The surface this binder covers on Pre-mRNA-splicing factor 38, a spliceosome protein from Saccharomycetales, is made of helices and adjoining loops, with hydrophobic side chains lying among glutamates. The binder is an 81-residue helical minibinder.

Target: MNVSNLTPQPQETDSSKNEFKIYQDRGLAKNVKLVHGVNPVLLVEKITREKIQDSIYWKLNCFGINIIGFIEKASSLQLLAGTNISNNPSHFQCLILKLLQIQPSEEVIREFLEQKYFKYLTCVALFYVRLCYDSKEVYEVLEPFYEDFRKIRIRENAYSEVKEYHIDEFVDDMLRKERVCDLILPRLVDRLVLEDNGDLEPRKSIFENSESEESDDEVDEDEL

Starting binder: DREEFLARLAEVLVSQDGENAFPQFEESAERLLRRLRNGGHHDAEVSLEFLLPLAEAFRARFPGDPRARARFRRFIDRLEQ

Every structure and effect described here is computed rather than measured. Substitutions are always in the binder, and each mutant is built on and compared with the incumbent, the best design so far.

Binder Gln24, in helix 2, grazes target Asn66 and Ile67, while loop residue Asp43 has no stable partner. Suppose Gln24→Asp and Asp43→Gly were introduced. What would happen to binding?

Result: It would probably weaken greatly, and no reliable binding arrangement emerges. Aspartate is shorter, charged and less suited to a helix than glutamine, which may matter, but such faint contacts explain little.

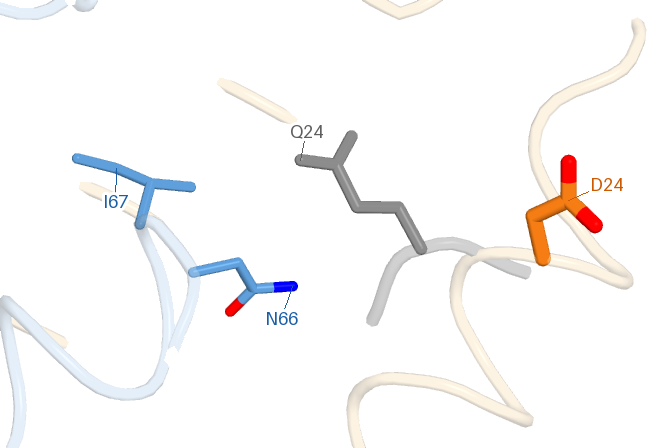
Overlay of Gln24→Asp near target Asn66 and Ile67, with the old side chain gray, the new one orange and target residues blue. Each close-up shows one of several predicted models, with close polar atoms joined by dashes; only those that persist from model to model count as bonds in the text.

Binder Leu13, in helix 1, brushes target Ile68 and Val108. Binder Phe50, in helix 3, rests against target Ile68, Ile71 and Glu72. Do Leu13→Val and Phe50→His reduce predicted affinity?

Result: Yes, predicted affinity falls sharply, and the binder's placement becomes uncertain. Histidine is smaller and more polar than phenylalanine, probably a poor cover for isoleucines, though the shorter valine could also contribute.

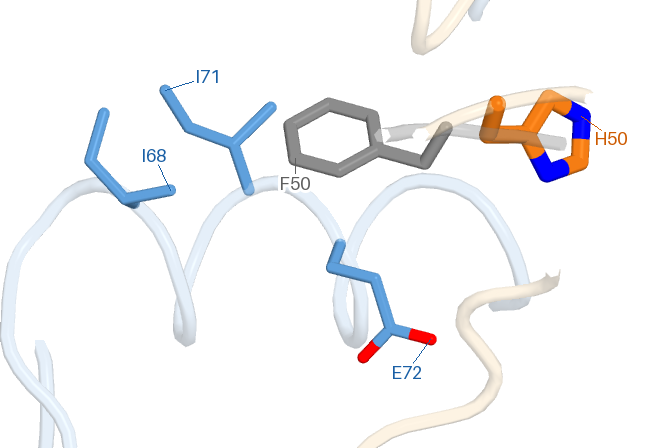
Overlay of Phe50→His beside target Ile68, Ile71 and Glu72.

Binder Asp1 lightly touches target Lys116 and Tyr117, and Ser47, in helix 3, hydrogen-bonds to target Glu72. Should Asp1→Gly and Ser47→Thr be avoided?

Result: No, they boost predicted binding greatly, and this mutant becomes the incumbent. Gly1 only grazes target Tyr117, and Thr47 has no lasting contact. The binder shifts, however, bringing its Leu13 and Gln24 against target Phe20 and its Arg31 against target Ile22. Covering these hydrophobic loop residues may outweigh the lost hydrogen bond, although neither substitution can be credited alone.

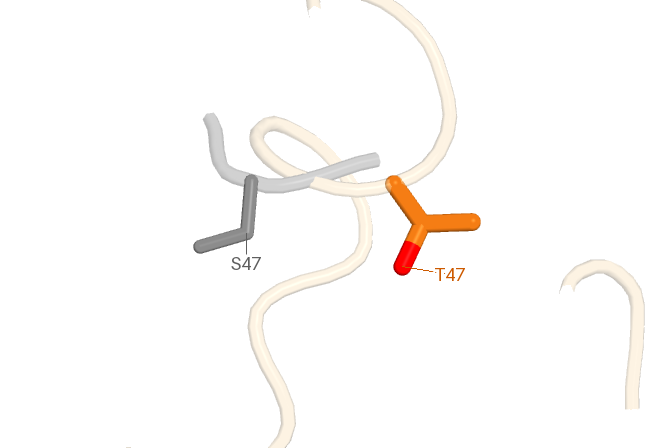
Overlay of Ser47→Thr, with no target residue close enough to draw.

In helix 1, binder Leu13 now meets target Phe20, and Gln16 hydrogen-bonds to target Ser105. Is the mutant with Leu13→Val and Gln16→Phe expected to be worse at binding than the incumbent?

Result: Yes, it is predicted to be far worse, with no dependable placement. Valine may fall short of the target's ring, and a phenylalanine side chain cannot make glutamine's hydrogen bond.

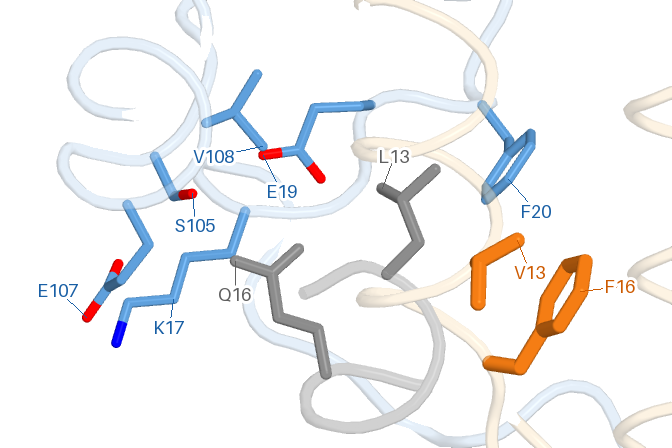
Overlay of Gln16→Phe and Leu13→Val near target Phe20, Ser105, Glu107 and Val108.

Binder Leu9, in helix 1, skims target Ile71 and Val108, and Leu51, in helix 3, skims target Ile68. Is a mutant with Leu9→Val and Leu51→Glu predicted to bind more tightly, and so worth synthesizing?

Result: No, it is expected to bind much more weakly, and its position is unresolved. These leucines may support the binder's own core, which a smaller side chain or a buried charge could disturb.

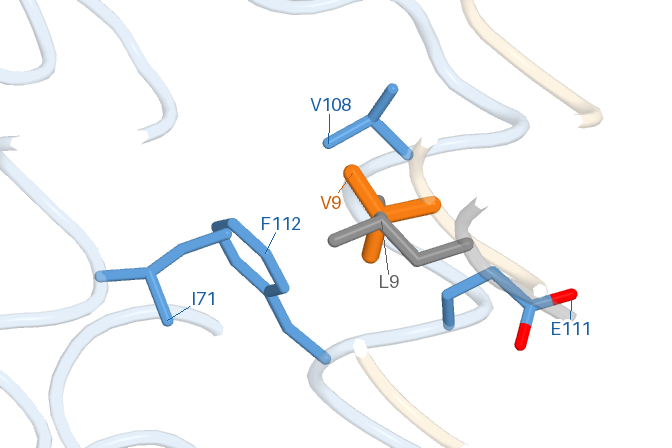
Leu9→Val with target Ile71, Val108, Glu111 and Phe112.

Binder Arg2, in helix 1, lies against target Tyr117 and Phe118, while Phe50 covers target Ile68, Ile71 and Glu72. Do Arg2→Met and Phe50→His weaken or strengthen the modelled association?

Result: They are predicted to weaken it severely, leaving no trustworthy arrangement. Methionine lacks the positive charge that can interact favorably with aromatic rings, and histidine at 50 is again a suspect.

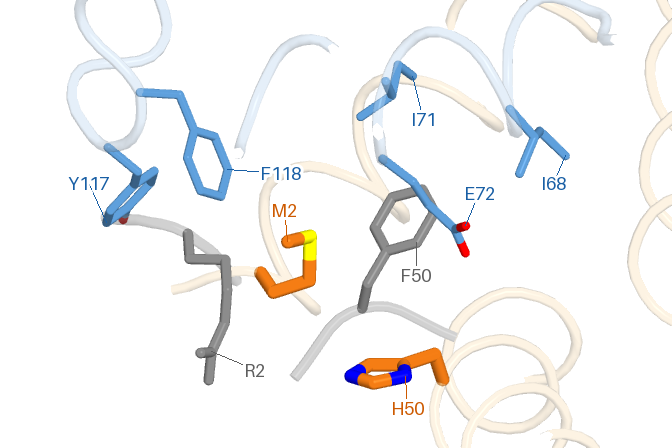
Arg2→Met and Phe50→His with target Ile68, Ile71, Glu72, Tyr117 and Phe118.

Along helix 1, binder Arg2 contacts target Tyr117 and Phe118, and Val12 nestles against target Glu107 and Glu111. What would happen to binding if Arg2→Lys and Val12→Leu were introduced?

Result: It would probably weaken. Lys2 keeps both aromatic partners, while Leu12 trades target Glu111 for Val108. Binder Leu9 gains target Val108 and Phe112, but binder Ser28 loses its packing with target Ile68, and binder Leu32 and Val46 leave target Glu72. The larger leucine may tilt the binder, loosening helices 2 and 3.

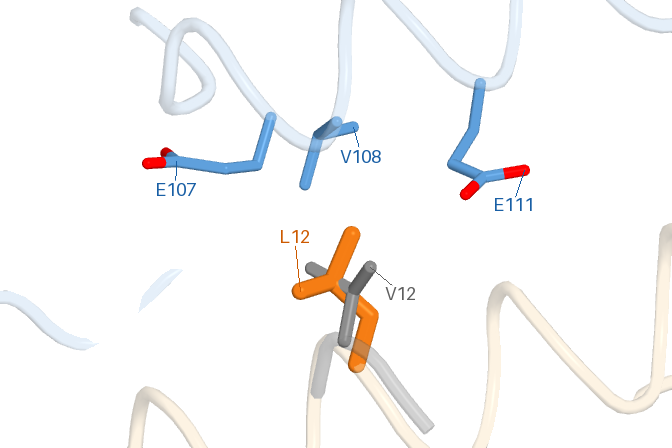
Val12→Leu with target Glu107, Val108 and Glu111.

Binder Leu9 makes only glancing contact with target Ile71 and Val108, and the binder's loop residue Glu19 has no regular partner. Are Leu9→Phe and Glu19→His expected to reduce affinity?

Result: Yes, computed affinity drops steeply, and no convincing complex forms. An aromatic ring may be too bulky for position 9, though the histidine's effect cannot be separated out.

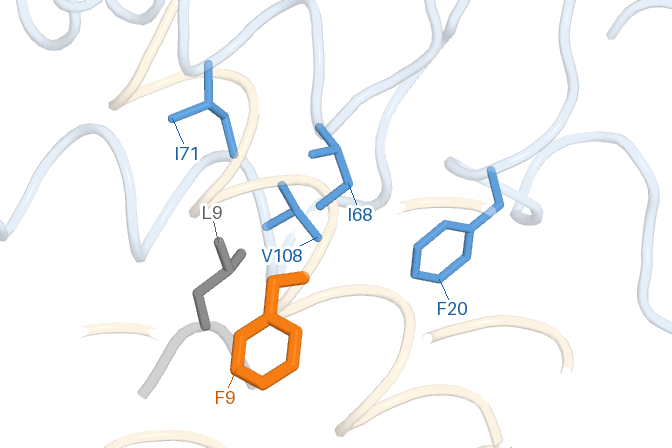
Overlay of Leu9→Phe near target Phe20, Ile68, Ile71 and Val108.

Binder Leu9 sits at the fringe of target Ile71 and Val108, and Arg31, in helix 2, leans on target Ile22. Should Leu9→Gln and Arg31→Val be avoided?

Result: Yes, predicted binding drops heavily, with the placement left in doubt. Glutamine brings a polar amide into hydrophobic surroundings, and valine probably lacks the reach of arginine's long chain.

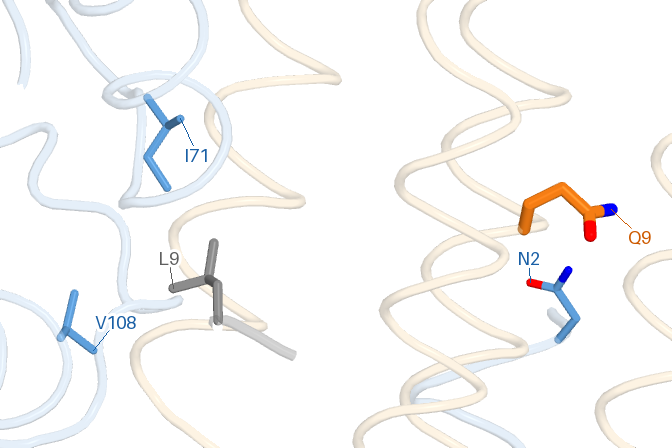
Overlay of Leu9→Gln near target Asn2, Ile71 and Val108.

Binder Asn20 and Pro23, early in helix 2, make no consistent contact with the target. Is the mutant with Asn20→Met and Pro23→Tyr predicted to be worse at binding than the incumbent?

Result: Yes, far worse in the prediction. Neither new side chain engages the target, yet the binder moves. Its Leu9 gains target Val108 and Phe112, but its Leu13 and Gln24 leave target Phe20, and its Phe25 leaves target Ile68. Asparagine and proline often suit the start of a helix, so they may position these neighbors.

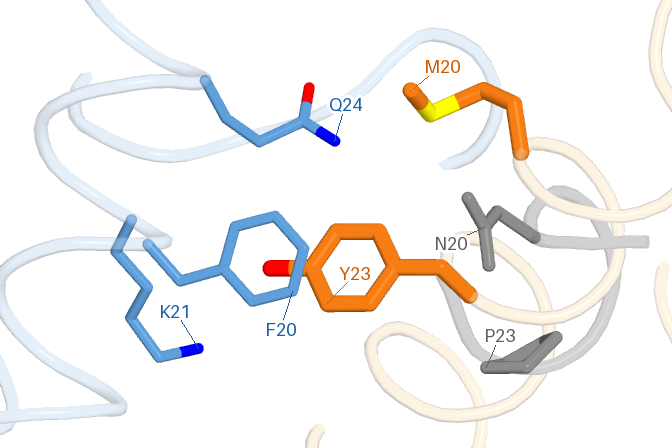
Overlay of Asn20→Met and Pro23→Tyr near target Phe20, Lys21 and Gln24.

Binder Val12 abuts target Glu107 and Glu111, and Phe50 abuts target Ile68, Ile71 and Glu72. Is a mutant with Val12→Arg and Phe50→His worth synthesizing, judging by its predicted affinity?

Result: No, it is predicted to bind far more weakly, and no settled complex appears. Arginine could in principle pair with the glutamates, but it may not fit, or any benefit may be masked by histidine at 50, which has now accompanied a large loss with each of its different partners.

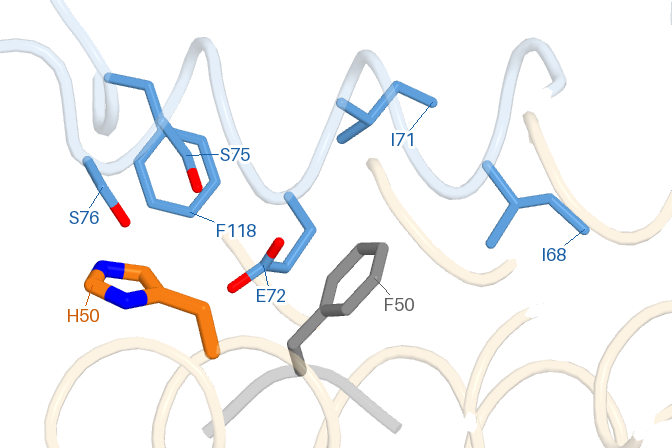
Phe50→His with target Ile68, Ile71, Glu72 and Phe118.

Binder Phe50 spans target Ile68, Ile71 and Glu72, whereas Arg78, in helix 4, has no stable target contact. Do Phe50→Met and Arg78→Asn weaken or strengthen the computed association?

Result: They are expected to weaken it greatly. Met50 keeps target Ile71 and Glu72 but loses Ile68, and Asn78 remains unengaged. Binder Thr47 gains a hydrogen bond to target Glu72 as binder Val46 loses its packing there. Hydrophobicity alone may be insufficient at 50, where a broad ring covers more surface.

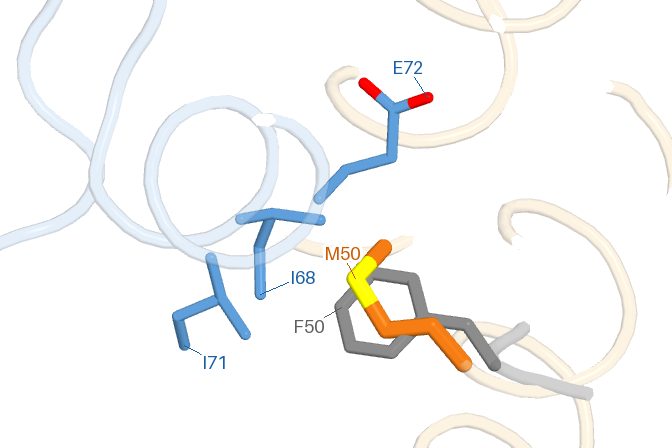
Phe50→Met with target Ile68, Ile71 and Glu72.

Binder Phe5, in helix 1, sits among target Glu111, Phe112, Gln115, Phe118 and Leu121. Binder Arg35, in helix 2, hydrogen-bonds to the backbone of target Leu60 and Phe63. Suppose Phe5→Ile and Arg35→Gln were introduced. What would happen to binding?

Result: It would probably weaken drastically, as the binder finds no clear resting place. Isoleucine may underfill the aromatic pocket, and glutamine may be too short to reach the backbone.

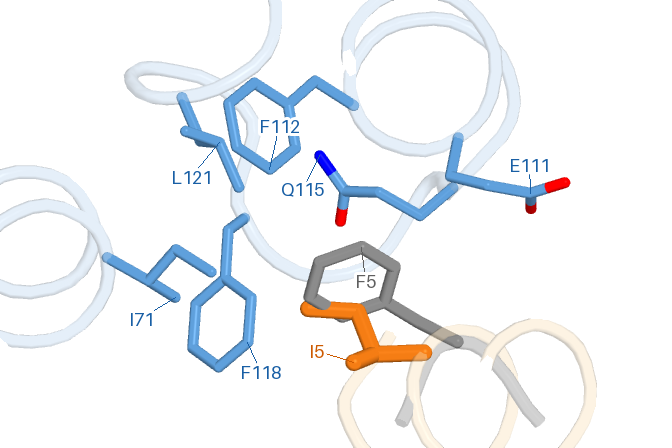
Overlay of Phe5→Ile among target Glu111, Phe112, Gln115, Phe118 and Leu121.

Binder Ala21, in helix 2, just reaches target Phe20, and Phe50 lies over target Ile68, Ile71 and Glu72. Do Ala21→Met and Phe50→Ile reduce modelled affinity?

Result: Yes, predicted affinity decreases greatly. The binder shifts, with Met21 meeting target Ile68 and Ile50 meeting target Phe118 instead of the ring's former partners. Binder Gln24 gains a hydrogen bond to target Asn66, but both it and binder Leu13 leave target Phe20. The new contacts apparently cannot replace the old fit.

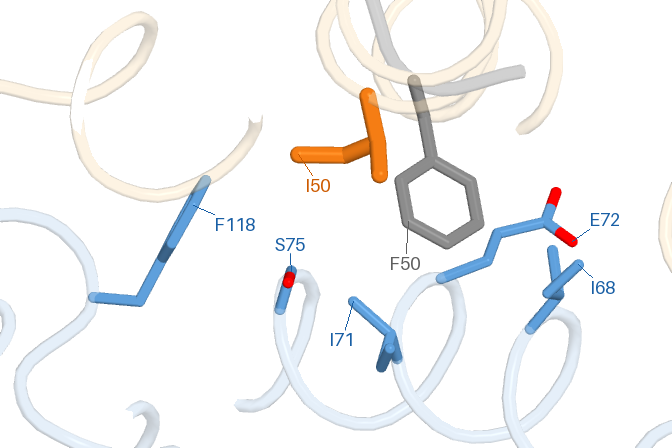
Phe50→Ile with target Ile68, Ile71, Glu72 and Phe118.

Binder Leu13 presses on target Phe20, and Phe25, in helix 2, bridges target Phe20 and Ile68. Should Leu13→Arg and Phe25→Tyr be avoided?

Result: Yes, modelled binding falls steeply, and the docking becomes unreliable. A charge and a hydroxyl enter a hydrophobic cluster, where either could be costly to bury.

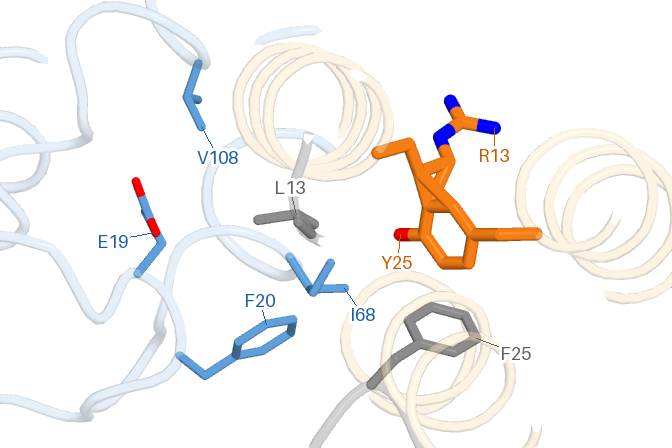
Overlay of Leu13→Arg and Phe25→Tyr near target Glu19, Phe20, Ile68 and Val108.

Binder Arg2 rests on target Tyr117 and Phe118, and Leu13 on target Phe20. Is the mutant with Arg2→Lys and Leu13→Ile expected to be worse at binding than the incumbent?

Result: Yes, it is predicted to be much worse. Lys2 again keeps its partners, but Ile13 merely brushes target Ile67. The binder moves, its Gln24, Phe25 and Arg31 losing target Phe20, Ile68 and Ile22 respectively, and its Arg35 approaching the like charge of target Lys73. Leucine's shape may matter here, since isoleucine is the same size but branches nearer the backbone.

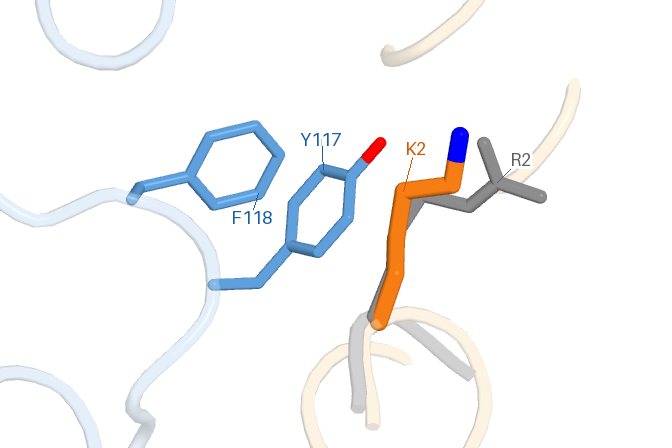
Arg2→Lys with target Tyr117 and Phe118.

Binder Phe5 occupies the pocket lined by target Phe112, Phe118 and Leu121, and Val12 meets target Glu107 and Glu111. Is a mutant with Phe5→Tyr and Val12→Ile worth synthesizing if the goal is higher predicted affinity?

Result: No, it is expected to bind far less well, and no credible arrangement emerges. The additions are only a hydroxyl and a methyl group, which suggests that at least one site has little room to spare.

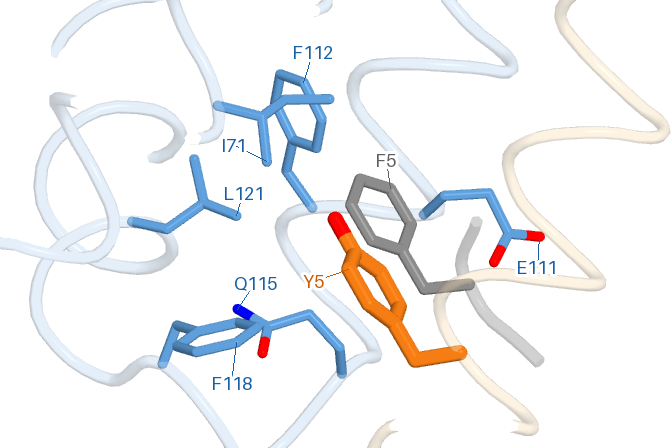
Phe5→Tyr with target Ile71, Glu111, Phe112, Gln115, Phe118 and Leu121.

Neither binder Asp43, in a loop, nor Ala70, in helix 4, has a lasting target contact. Do Asp43→Gly and Ala70→Arg weaken or strengthen the modelled association?

Result: They are predicted to strengthen it, and this mutant becomes the incumbent. Neither new residue engages the target, so contacts do not explain the gain. Glycine might ease the loop, or the more positive net charge might suit the target's glutamates. Asp43→Gly also accompanied Gln24→Asp earlier, which casts suspicion on Asp24 for that loss, although the parent design differed.

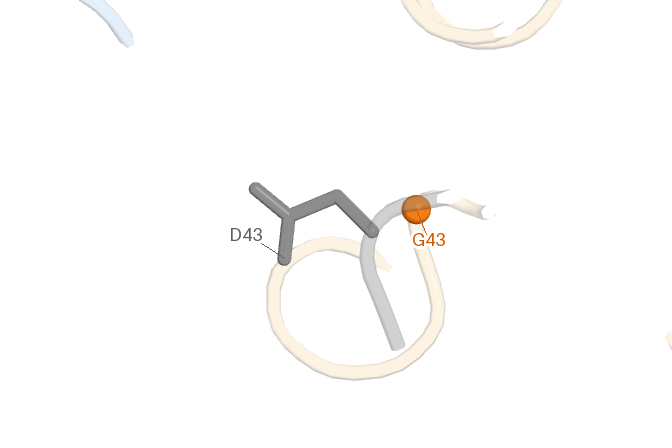
Asp43→Gly, with no target residue close enough to draw.

The best design overall carries Asp1→Gly, Ser47→Thr, Asp43→Gly and Ala70→Arg. It is predicted to bind far better than the starting binder, with a confidently modelled interface.

Final binder: GREEFLARLAEVLVSQDGENAFPQFEESAERLLRRLRNGGHHGAEVTLEFLLPLAEAFRARFPGDPRARRRFRRFIDRLEQ

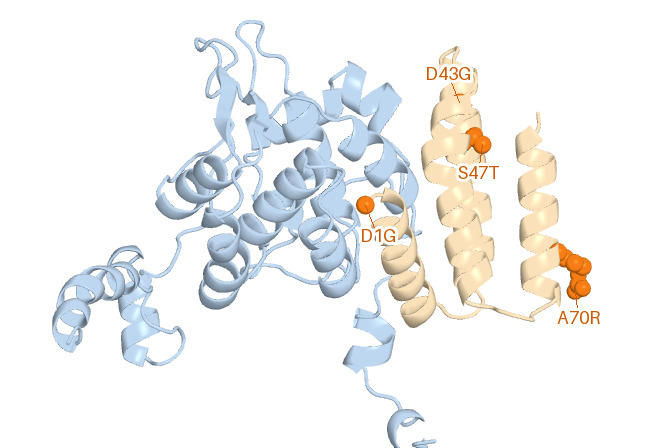
The whole final complex, with the target pale blue, the binder pale orange and side chains that differ from the start as orange spheres.

For this target, the predictions favor phenylalanine at binder position 5, in the pocket of target Phe112, Phe118 and Leu121, and at position 50, over target Ile68, Ile71 and Glu72. They favor covering target Phe20 with binder Leu13, Gln24 and Phe25, and keeping leucine at 9 and a compact valine at 12.

Around these, the favored design uses long side chains with polar tips. Binder Arg2 lies on target Tyr117 and Phe118, Arg8 forms salt bridges with target Glu111 and Glu114, Arg31 covers target Ile22, and Arg35 reaches the backbone of target Leu60 and Phe63. Binder Gln16 and the small Ser28 hydrogen-bond to target Ser105 and Asn66, respectively.

Because substitutions came in pairs, individual preferences remain inferences. The predictions argue against replacing the phenylalanines, putting polar groups into the hydrophobic contacts, enlarging Val12, reshaping Leu9 or Leu13, or disturbing the start of helix 2. They favor leaving that core intact and varying peripheral positions such as 1, 43, 47 and 70.